Engineer: The target is acylphosphatase from unclassified Bacteroidota: MNSVSRVRIVITGNAQRVGFRHRAFQAAVALGITGKAMYVDQSLVIEAEGNDSDLGMFISWCHKGPAGSVIDNIEVVAIEKLHSKSFDIVSGVLAAKPLVTINV

The starting antibody Fv, numbered sequentially along each of its heavy (HC) and light (LC) chains, is: VH: EVQLQQSGPDLVKPGASVKISCKTSGYTFTDNSMHWVKQSHGKSLEWIGGIYPDSGRTSYNQKFKDKATMTVDKSSSTGYMELRSLTSEDSAVYYCTRLGFDDDSFTLTVYWGQGTLVTVSS VL: DIQMTQTTSSLSASLGDRVTITCSASQGILFSLNWYQQKPDGTVKLLIYYASKLGSGVPSRFSGSGSGTDYSLTISNLEPEDIATYYCQQFLPYPWTFGGGTKLEIK

Predicted structure:
């Protein structure tokens, strides 16, 4: 399947203190997933873009998380593709609101 | 090779408590979460909650938050669920489950115990 | 909470048949769906994870498909050991929720 999707994954629980963003980066690289991982407020937010099959495996990894993680909730929402070229770890101080009206 | 062995059936009186055990083998107890599921007569399945054996942290379905208490004993690789203040509505089969995820192959497994029948008699 | 619905509660089929069991969610679950088989003796095993991926040791006559809110389990070439009750379960948000089950019987 060649369909490409982008999702936003919002994880609550004890994700920050167990290296979740770094392990998410490693899993994303292994699966060819692009996007970013960031701390937004008290949640870990991951935007992931890739083939539907690879996204399925990445989301399955997110349900497990790294050793020692505790997952209180995971939300997954389809979002508009950005055609990202890499998977980046972003500072958690950013409030990432989508810019839905920007046309250039 | 992963096995979850649950304690045997219990016949208990209303108002009492029961503690169900779930002994695991064939997998590293602290690497995965353990979950409990209620199956009422008439086939419905309800997720009670989950526990992370490494930290002991729990997440409960709100419906069961005042009914069930999940604990673990790492040294025996055994999980427990205690049901308190039993009523006839608590009569059911209770299952423990283990989620296993292989980081190398990205495969998910879910193993179930054999179930424990709890009967609350009047 | 996400409600999971299996509208067919029981289904009769003959050996060798192809059967399809459906499951719908009250909102999109983005492939976060498992299928379980419960034998008459109460043993439960994972058949399909992530909507379409075959569980460990599960025969290839089982397959899963679907997207969004609508999912299905297909059993091709029905065998005697396939007589069971089949449950779908979403695992996207807590609380995890199950469909009501579909009991498969032999004519």
């Amino acid at each position: 399947m060649n369909s490409v999707s982008r999702v936003r994954i919002v994880i609550t629980g004890n994700a920050q203190r167990v290296g979740f963003r770094h392990r998410a980066f490693q899993a994303a690289v292994a699966l060819g997933i692009t996007g970013k991982a960031m701390y937004v407020d008290q949640s870990l937010v991951i935007e992931a873009e890739g083939n539907d099959s690879d996204l399925g495996m990445f989301i399955s990894w997110c349900h497990k998380g790294p050793a020692g993680s505790v997952i209180d909730n995971i939300e997954v929402v389809a979002i508009e593709k950005l055609h990202s070229k890499s998977f980046d770890i972003v500072s958690g101080v950013l409030a990432a609101k989508p810019l839905v009206t920007i046309n250039v | 090779e992963v096995q979850l062995q649950q304690s045997g059936p219990d016949l208990v009186k209303p108002g009492a408590s029961v503690k169900i055990s779930c002994k695991t083998s064939g997998y590293t107890f602290t690497d995965n979460s353990m979950h409990w599921v209620k199956q009422s007569h008439g086939k419905s399945l309800e997720w009670i909650g989950g526990i992370y054996p490494d930290s002991g942290r729990t997440s409960y379905n709100q419906k069961f938050k005042d009914k069930a208490t999940m604990t673990v004993d790492k040294s025996s690789s055994t999980g427990y669920m205690e049901l308190r203040s039993l009523t006839s509505e608590d009569s059911a089969v209770y299952y423990c489950t283990r989620l296993g995820f292989d980081d190398d192959s990205f495969t998910l497994t879910v193993y179930w115990g054999q179930g424990t029948l709890v009967t609350v008699s009047s | 909470d996400i409600q999971m619905t299996q509208t067919t509660s029981s289904l009769s089929a003959s050996l060798g048949d192809r059967v399809t069991i459906t499951c719908s969610a009250s909102q999109g679950i983005l492939f976060s769906l498992n299928w379980y088989q419960q034998k008459p003796d109460g043993t439960v095993k994972l058949l399909i994870y992530y909507a379409s991926k075959l569980g460990s040791g599960v025969p290839s006559r089982f397959s899963g498909s679907g997207s969004g809110t609508d999912y299905s389990l297909t059993i091709s070439n029905l065998e005697p050991e396939d007589i069971a009750t089949y449950y779908c379960q979403q695992f996207l948000p807590y609380p995890w929720t199950f469909g009501g089950g579909t009991k498969l019987e032999i004519k």

Analyst: All structures and binding changes here are computed predictions, not experimental observations.

Engineer: What does S to Y at LC position 32 do?

Analyst: It is predicted to weaken binding greatly. The serine, in CDR-L1, has no steady contact with the target, and with tyrosine the antibody cannot be placed reliably. There may be too little room for a ring. The starting design remains the reference.

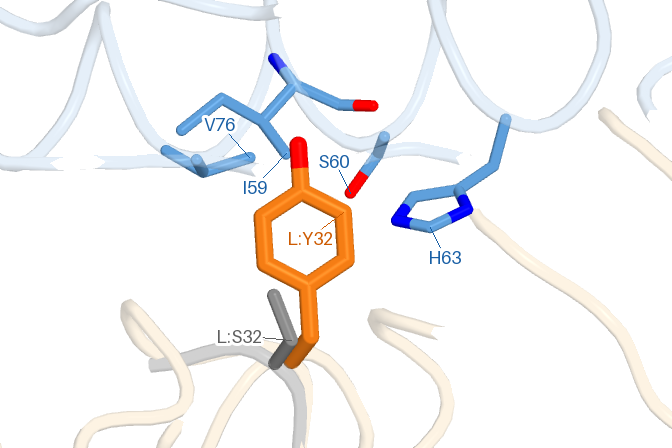
LC S to Y at position 32, with the old side chain gray, the new one orange, and target I59, S60, H63 and V76 blue. Throughout, dashed lines are the polar contacts of just the one model drawn; the text follows the consensus of the predictions, so the two can differ.

Engineer: How about K to S at LC position 53?

Analyst: Predicted binding is essentially unchanged, so the reference stays. This CDR-L2 lysine rests against target M57. Serine gives that up, while LC L30 picks up target D52, suggesting that the lysine's contact is dispensable.

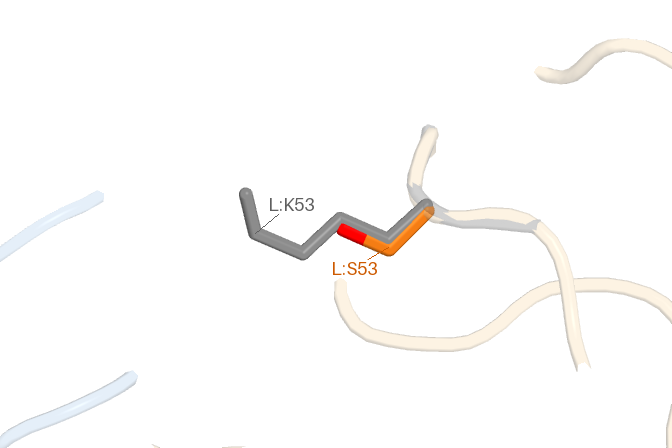
LC K to S at position 53, with no target residue near enough to draw.

Engineer: And L to I at LC position 30?

Analyst: That variant underperforms badly in silico. The CDR-L1 leucine lies against target V76 and V77, whereas isoleucine yields no dependable binding arrangement. Both are hydrophobic, so branching closer to the backbone may be the difficulty.

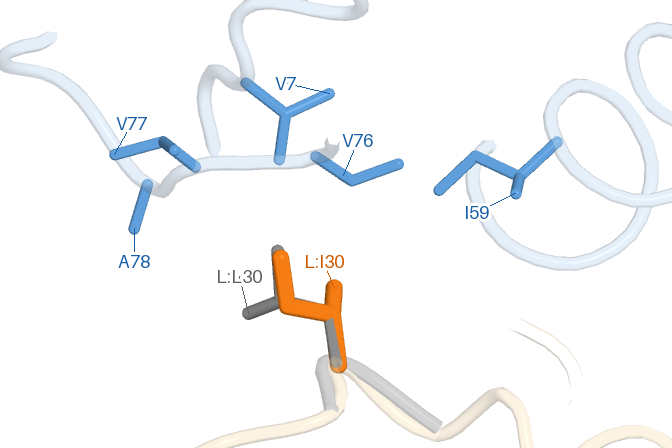
LC L to I at position 30, near target I59, V76 and V77.

Engineer: What happens with D to G at HC position 54?

Analyst: Binding is predicted to weaken sharply. Contacts don't explain it, since this CDR-H2 aspartate has no lasting partner on the target and the variant's placement is uncertain. Glycine might make the loop too flexible.

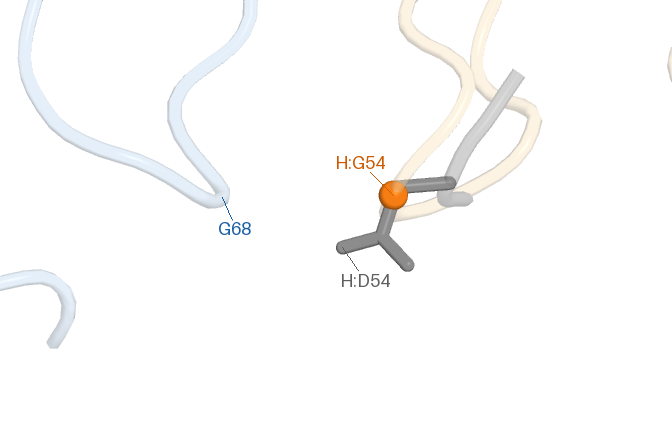
HC D to G at position 54, near target G68.

Engineer: In the same loop, what about R to Y at HC position 57?

Analyst: It underperforms the reference by a wide margin in silico. Arginine leans on V70 in a target loop, and tyrosine leaves no trustworthy complex to inspect. A rigid ring may be a poor substitute for a flexible, charged side chain here.

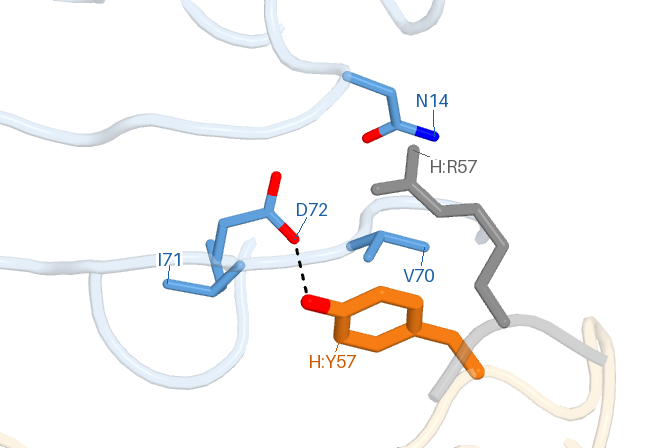
HC R to Y at position 57, with target N14, V70, I71 and D72.

Engineer: How does Y to R at LC position 94 fare?

Analyst: This variant outperforms in silico and becomes the reference. The CDR-L3 tyrosine touches target D72 and hydrogen-bonds through its backbone to N73. Arginine instead lies along target H63 and I71, hydrogen-bonding to H63 and the I71 backbone, while its own backbone pairs with that of I74.

Elsewhere, HC S59 gains a hydrogen bond to the target's D72 backbone, HC D103 bonds to target W61, and HC F106 meets target A27. The benefit may therefore be spread across the interface.

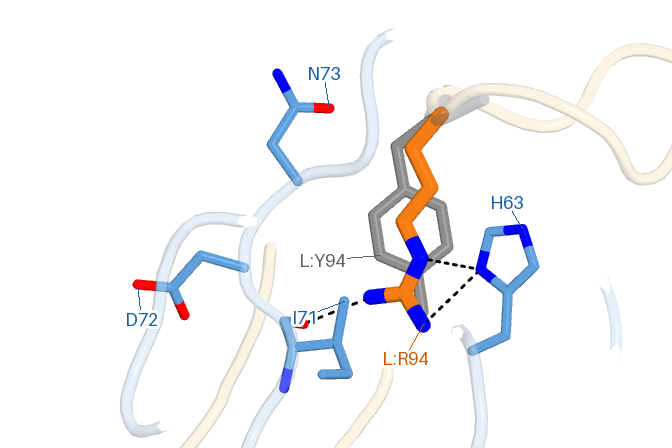
LC Y to R at position 94, with target H63, I71, D72 and N73.

Engineer: On that background, what does F to L at HC position 101 do?

Analyst: It is predicted to strengthen binding greatly, and it is carried forward. This CDR-H3 phenylalanine sits against target S60, W61 and K64, on a helix. Leucine keeps S60 and W61 and engages K64 through a backbone hydrogen bond, although LC F31 loses touch with target N2. The smaller hydrophobic side chain may let the loop settle more comfortably on the helix.

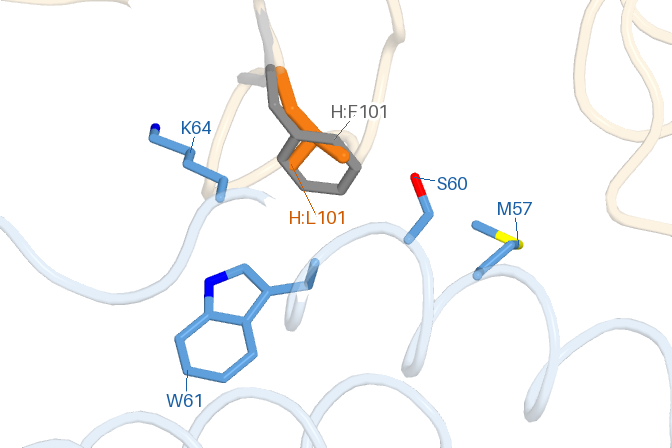
HC F to L at position 101, with target M57, S60, W61 and K64.

Engineer: What about F to S at LC position 31?

Analyst: The variant heavily underperforms the new reference in silico. In CDR-L1, phenylalanine covers target D52 and S53, while serine reaches only S53. The antibody shifts, bringing LC Y50 against target G56 and LC K53 against target M57. Meanwhile HC Y52 loses target V70 and I71, and HC S59 loses target D72. The ring may help hold the antibody's orientation.

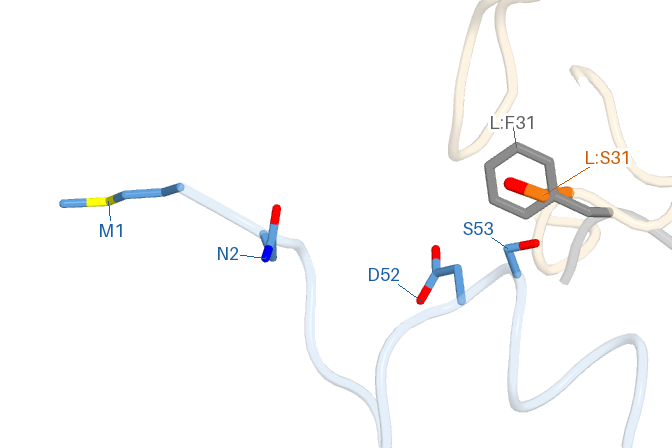
LC F to S at position 31, with target M1, N2, D52 and S53.

Engineer: And L to H at LC position 92?

Analyst: That is predicted to weaken binding severely. The CDR-L3 leucine nestles against target I59 and V76, with a hydrogen bond from its backbone to H63. Histidine gives no reliable complex, perhaps because a polar ring suits those hydrophobic neighbours poorly.

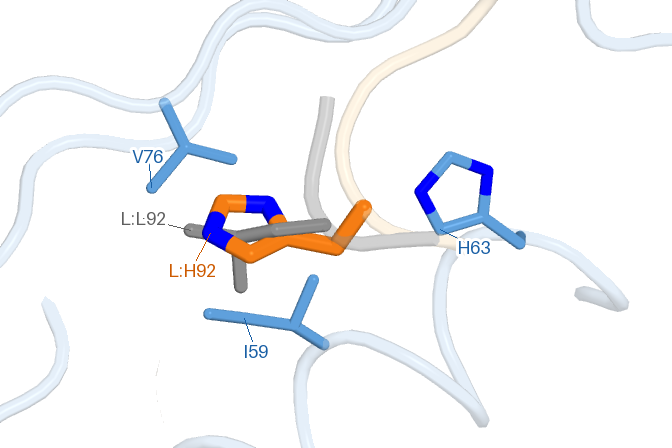
LC L to H at position 92, with target I59, H63 and V76.

Engineer: What does L to E at LC position 92 give?

Analyst: It also underperforms drastically in silico, and its placement is unresolved. Putting a charge against target I59 and V76 would probably be costly. Both mutations suggest a preference for a nonpolar side chain, and leucine stays.

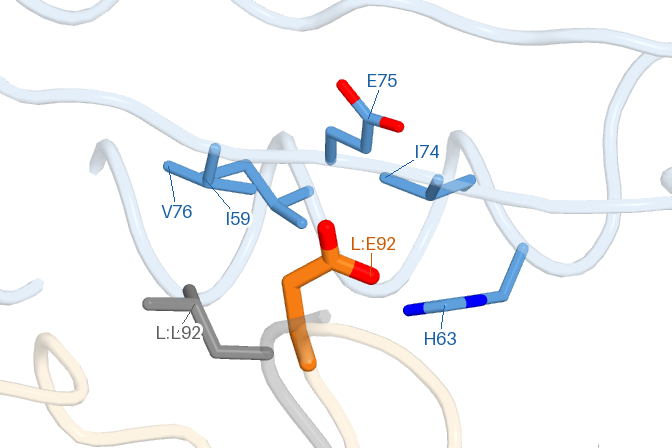
LC L to E at position 92, with target I59, H63 and V76.

Engineer: Next door, how about P to L at LC position 93?

Analyst: The mutation is predicted to strengthen binding and joins the reference. Proline only grazes target I74 and V76, whereas leucine rests on E75 and V76 along that strand. HC Y52 also gains a hydrogen bond to the target's H63 backbone.

In exchange, LC L92 leaves target V76, and backbone hydrogen bonds disappear from LC F91 to target H63 and from LC R94 to target I74. Leucine's fuller reach across the strand plausibly outweighs these losses.

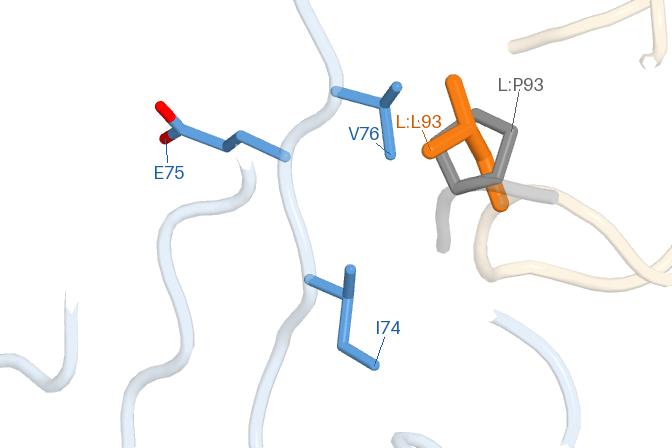
LC P to L at position 93, with target I74, E75 and V76.

Engineer: What happens now with the reversal, R to Y at LC position 94?

Analyst: It performs on a par with the reference in silico, so arginine is retained. Tyrosine still touches target H63 but lacks arginine's hydrogen bonds and its contact with I71. HC Y52 also loses target V70, HC D103 loses target W61, and LC F91 loses target S60.

However, HC R57 now bonds to the target backbone at H63 and K64 and lies against I71. It may be standing in for the missing arginine, whose advantage seems to depend on the surrounding sequence.

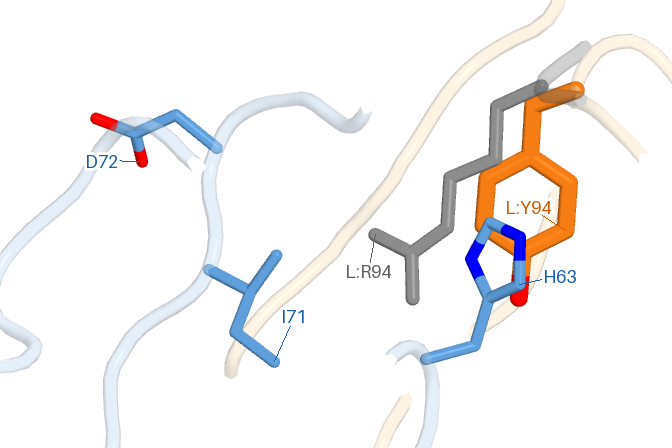
LC R to Y at position 94, with target H63, I71 and D72.

Engineer: And L to I at HC position 108?

Analyst: Predicted binding holds about level, and the reference is unchanged. This CDR-H3 leucine merely brushes target S60, and isoleucine makes no persistent contact. HC Y52 loses its hydrogen bond to the target's H63 backbone, apparently at little cost.

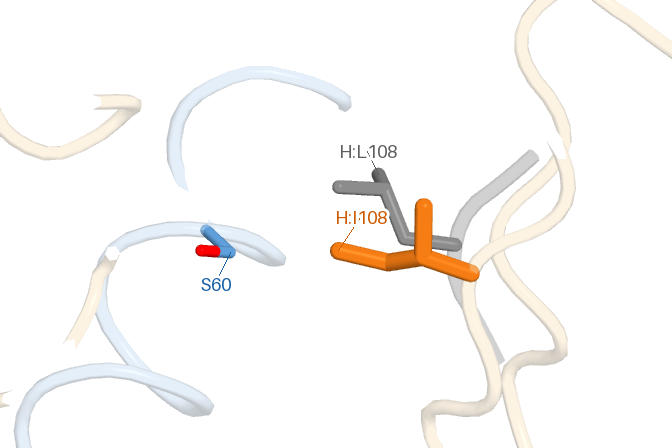
HC L to I at position 108, near target S60.

Engineer: How does F to Q at LC position 31 compare?

Analyst: It is predicted to weaken binding substantially. In the current reference, phenylalanine spans target N2, D52 and S53. Glutamine keeps only S53, and LC R94 loses its bond to the target's H63 backbone. As with serine, a polar side chain seems unable to replace the ring's broad surface, even though this patch is itself polar.

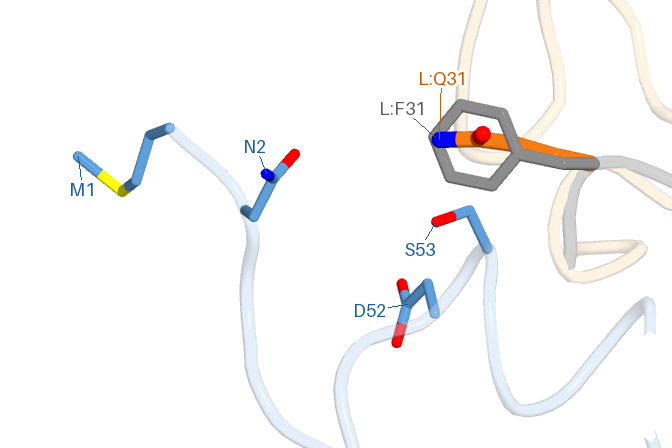
LC F to Q at position 31, with target M1, N2, D52 and S53.

Engineer: What about Y to F at HC position 52?

Analyst: The variant roughly matches the reference in silico and is not adopted. The CDR-H2 tyrosine touches target V70 and hydrogen-bonds to the H63 backbone. Phenylalanine, lacking the hydroxyl, sits against target K64 instead. HC D103 loses its bond to target W61, HC F106 leaves target M57, and LC R94 no longer rests on target I71. The contacts don't explain why this costs so little.

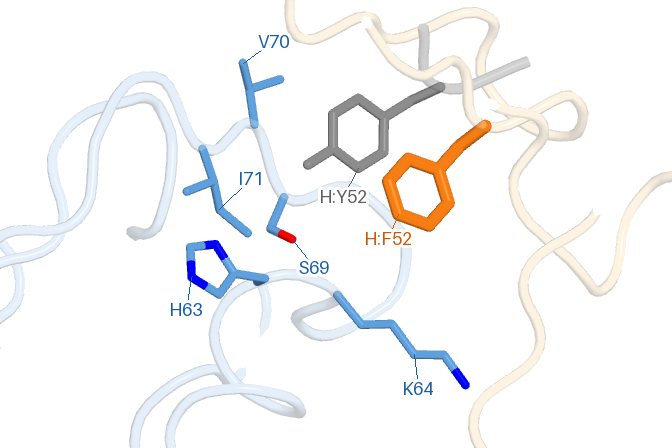
HC Y to F at position 52, with target H63, K64 and V70.

Engineer: What comes of L to H at LC position 93?

Analyst: Binding is predicted to weaken a great deal. Histidine stays on target V76 and hydrogen-bonds to its backbone, but loses E75. HC S59 gains a bond to the target's I71 backbone, LC F91 regains target H63, and LC L92 regains target V76, while HC Y52 loses its bond to target H63. The added hydrogen bonds apparently cannot make up for leucine's fit.

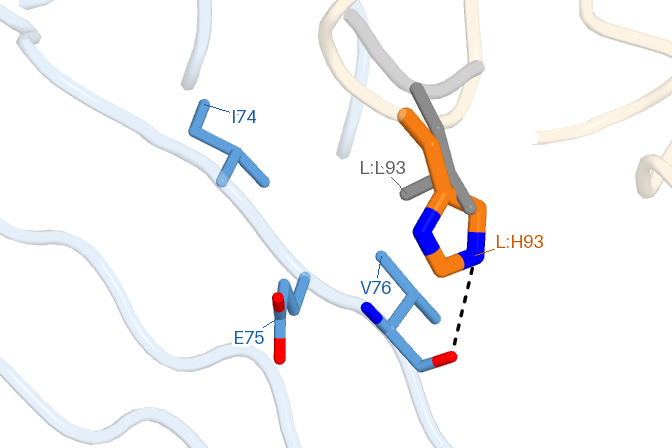
LC L to H at position 93, with target I74, E75 and V76.

Engineer: And L to F at LC position 93?

Analyst: In silico, it underperforms by a long way. Phenylalanine likewise keeps target V76 without E75, and LC R94 loses its bond to the target's H63 backbone. Hydrophobicity alone seems insufficient. Of the residues tried here, only leucine lies against both E75 and V76, which points to shape.

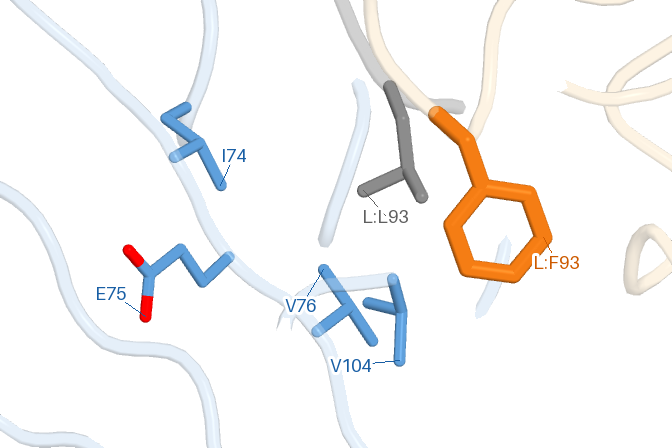
LC L to F at position 93, with target I74, E75, V76 and V104.

Engineer: What does Y to W at LC position 50 do?

Analyst: It is predicted to weaken binding sharply. This CDR-L2 tyrosine lies on target M57 and S60 and hydrogen-bonds to S60. Tryptophan extends the packing to G56 but loses that bond. HC Y52 also leaves target V70, and hydrogen bonds vanish from HC D103 to target W61 and from LC R94 to the target's H63 backbone. The larger ring may unsettle the wider interface.

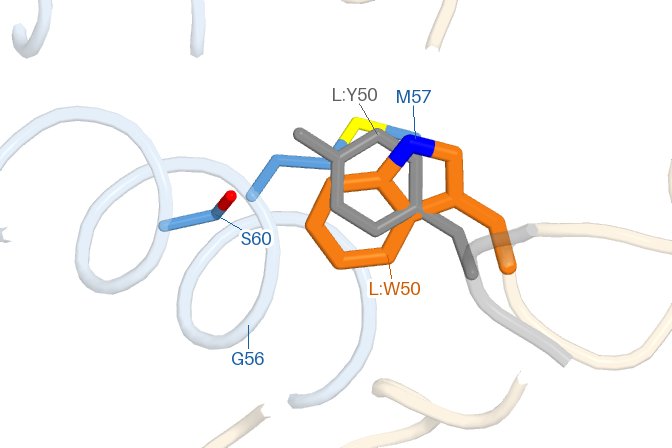
LC Y to W at position 50, with target G56, M57 and S60.

Engineer: Which design comes out best overall?

Analyst: The one combining Y to R at LC position 94, F to L at HC position 101 and P to L at LC position 93. It far outperforms the starting design in silico, and its interface is predicted with confidence.

Its sequence is: VH: EVQLQQSGPDLVKPGASVKISCKTSGYTFTDNSMHWVKQSHGKSLEWIGGIYPDSGRTSYNQKFKDKATMTVDKSSSTGYMELRSLTSEDSAVYYCTRLGLDDDSFTLTVYWGQGTLVTVSS VL: DIQMTQTTSSLSASLGDRVTITCSASQGILFSLNWYQQKPDGTVKLLIYYASKLGSGVPSRFSGSGSGTDYSLTISNLEPEDIATYYCQQFLLRPWTFGGGTKLEIK

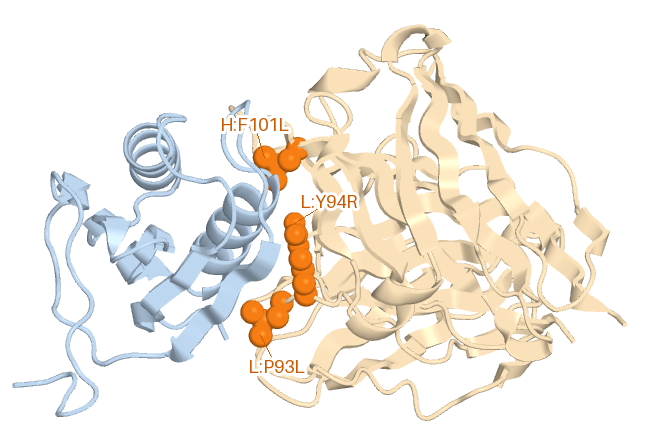
The whole final complex, with the target pale blue, the binder pale orange, and side chains that differ from the start as orange spheres.

Engineer: What does this target want from a binder?

Analyst: The predictions favor a binder that covers the target's helical surface from D52 to K64 and the strand around V76. Leucine suits HC 101 against target S60, W61 and K64, LC 92 against target I59, and LC 93 against target E75 and V76. Phenylalanine is preferred at LC 31 over target D52 and S53, and tyrosine at LC 50, where it can hydrogen-bond to target S60.

An arginine reaching target H63 and I71 also appears useful, supplied by LC 94 or possibly HC 57. The modelled interface further includes a salt bridge from HC D103 to target K64, and HC F106 on the hydrophobic patch around target L31 and M57, though no variant tests either position.

The predictions argue against polar replacements at LC 31 and 92, aromatic rings at LC 93 and HC 101, and extra bulk at LC 32 and 50. They also favor keeping LC L30, HC D54 and HC R57, although the reasons there are less certain.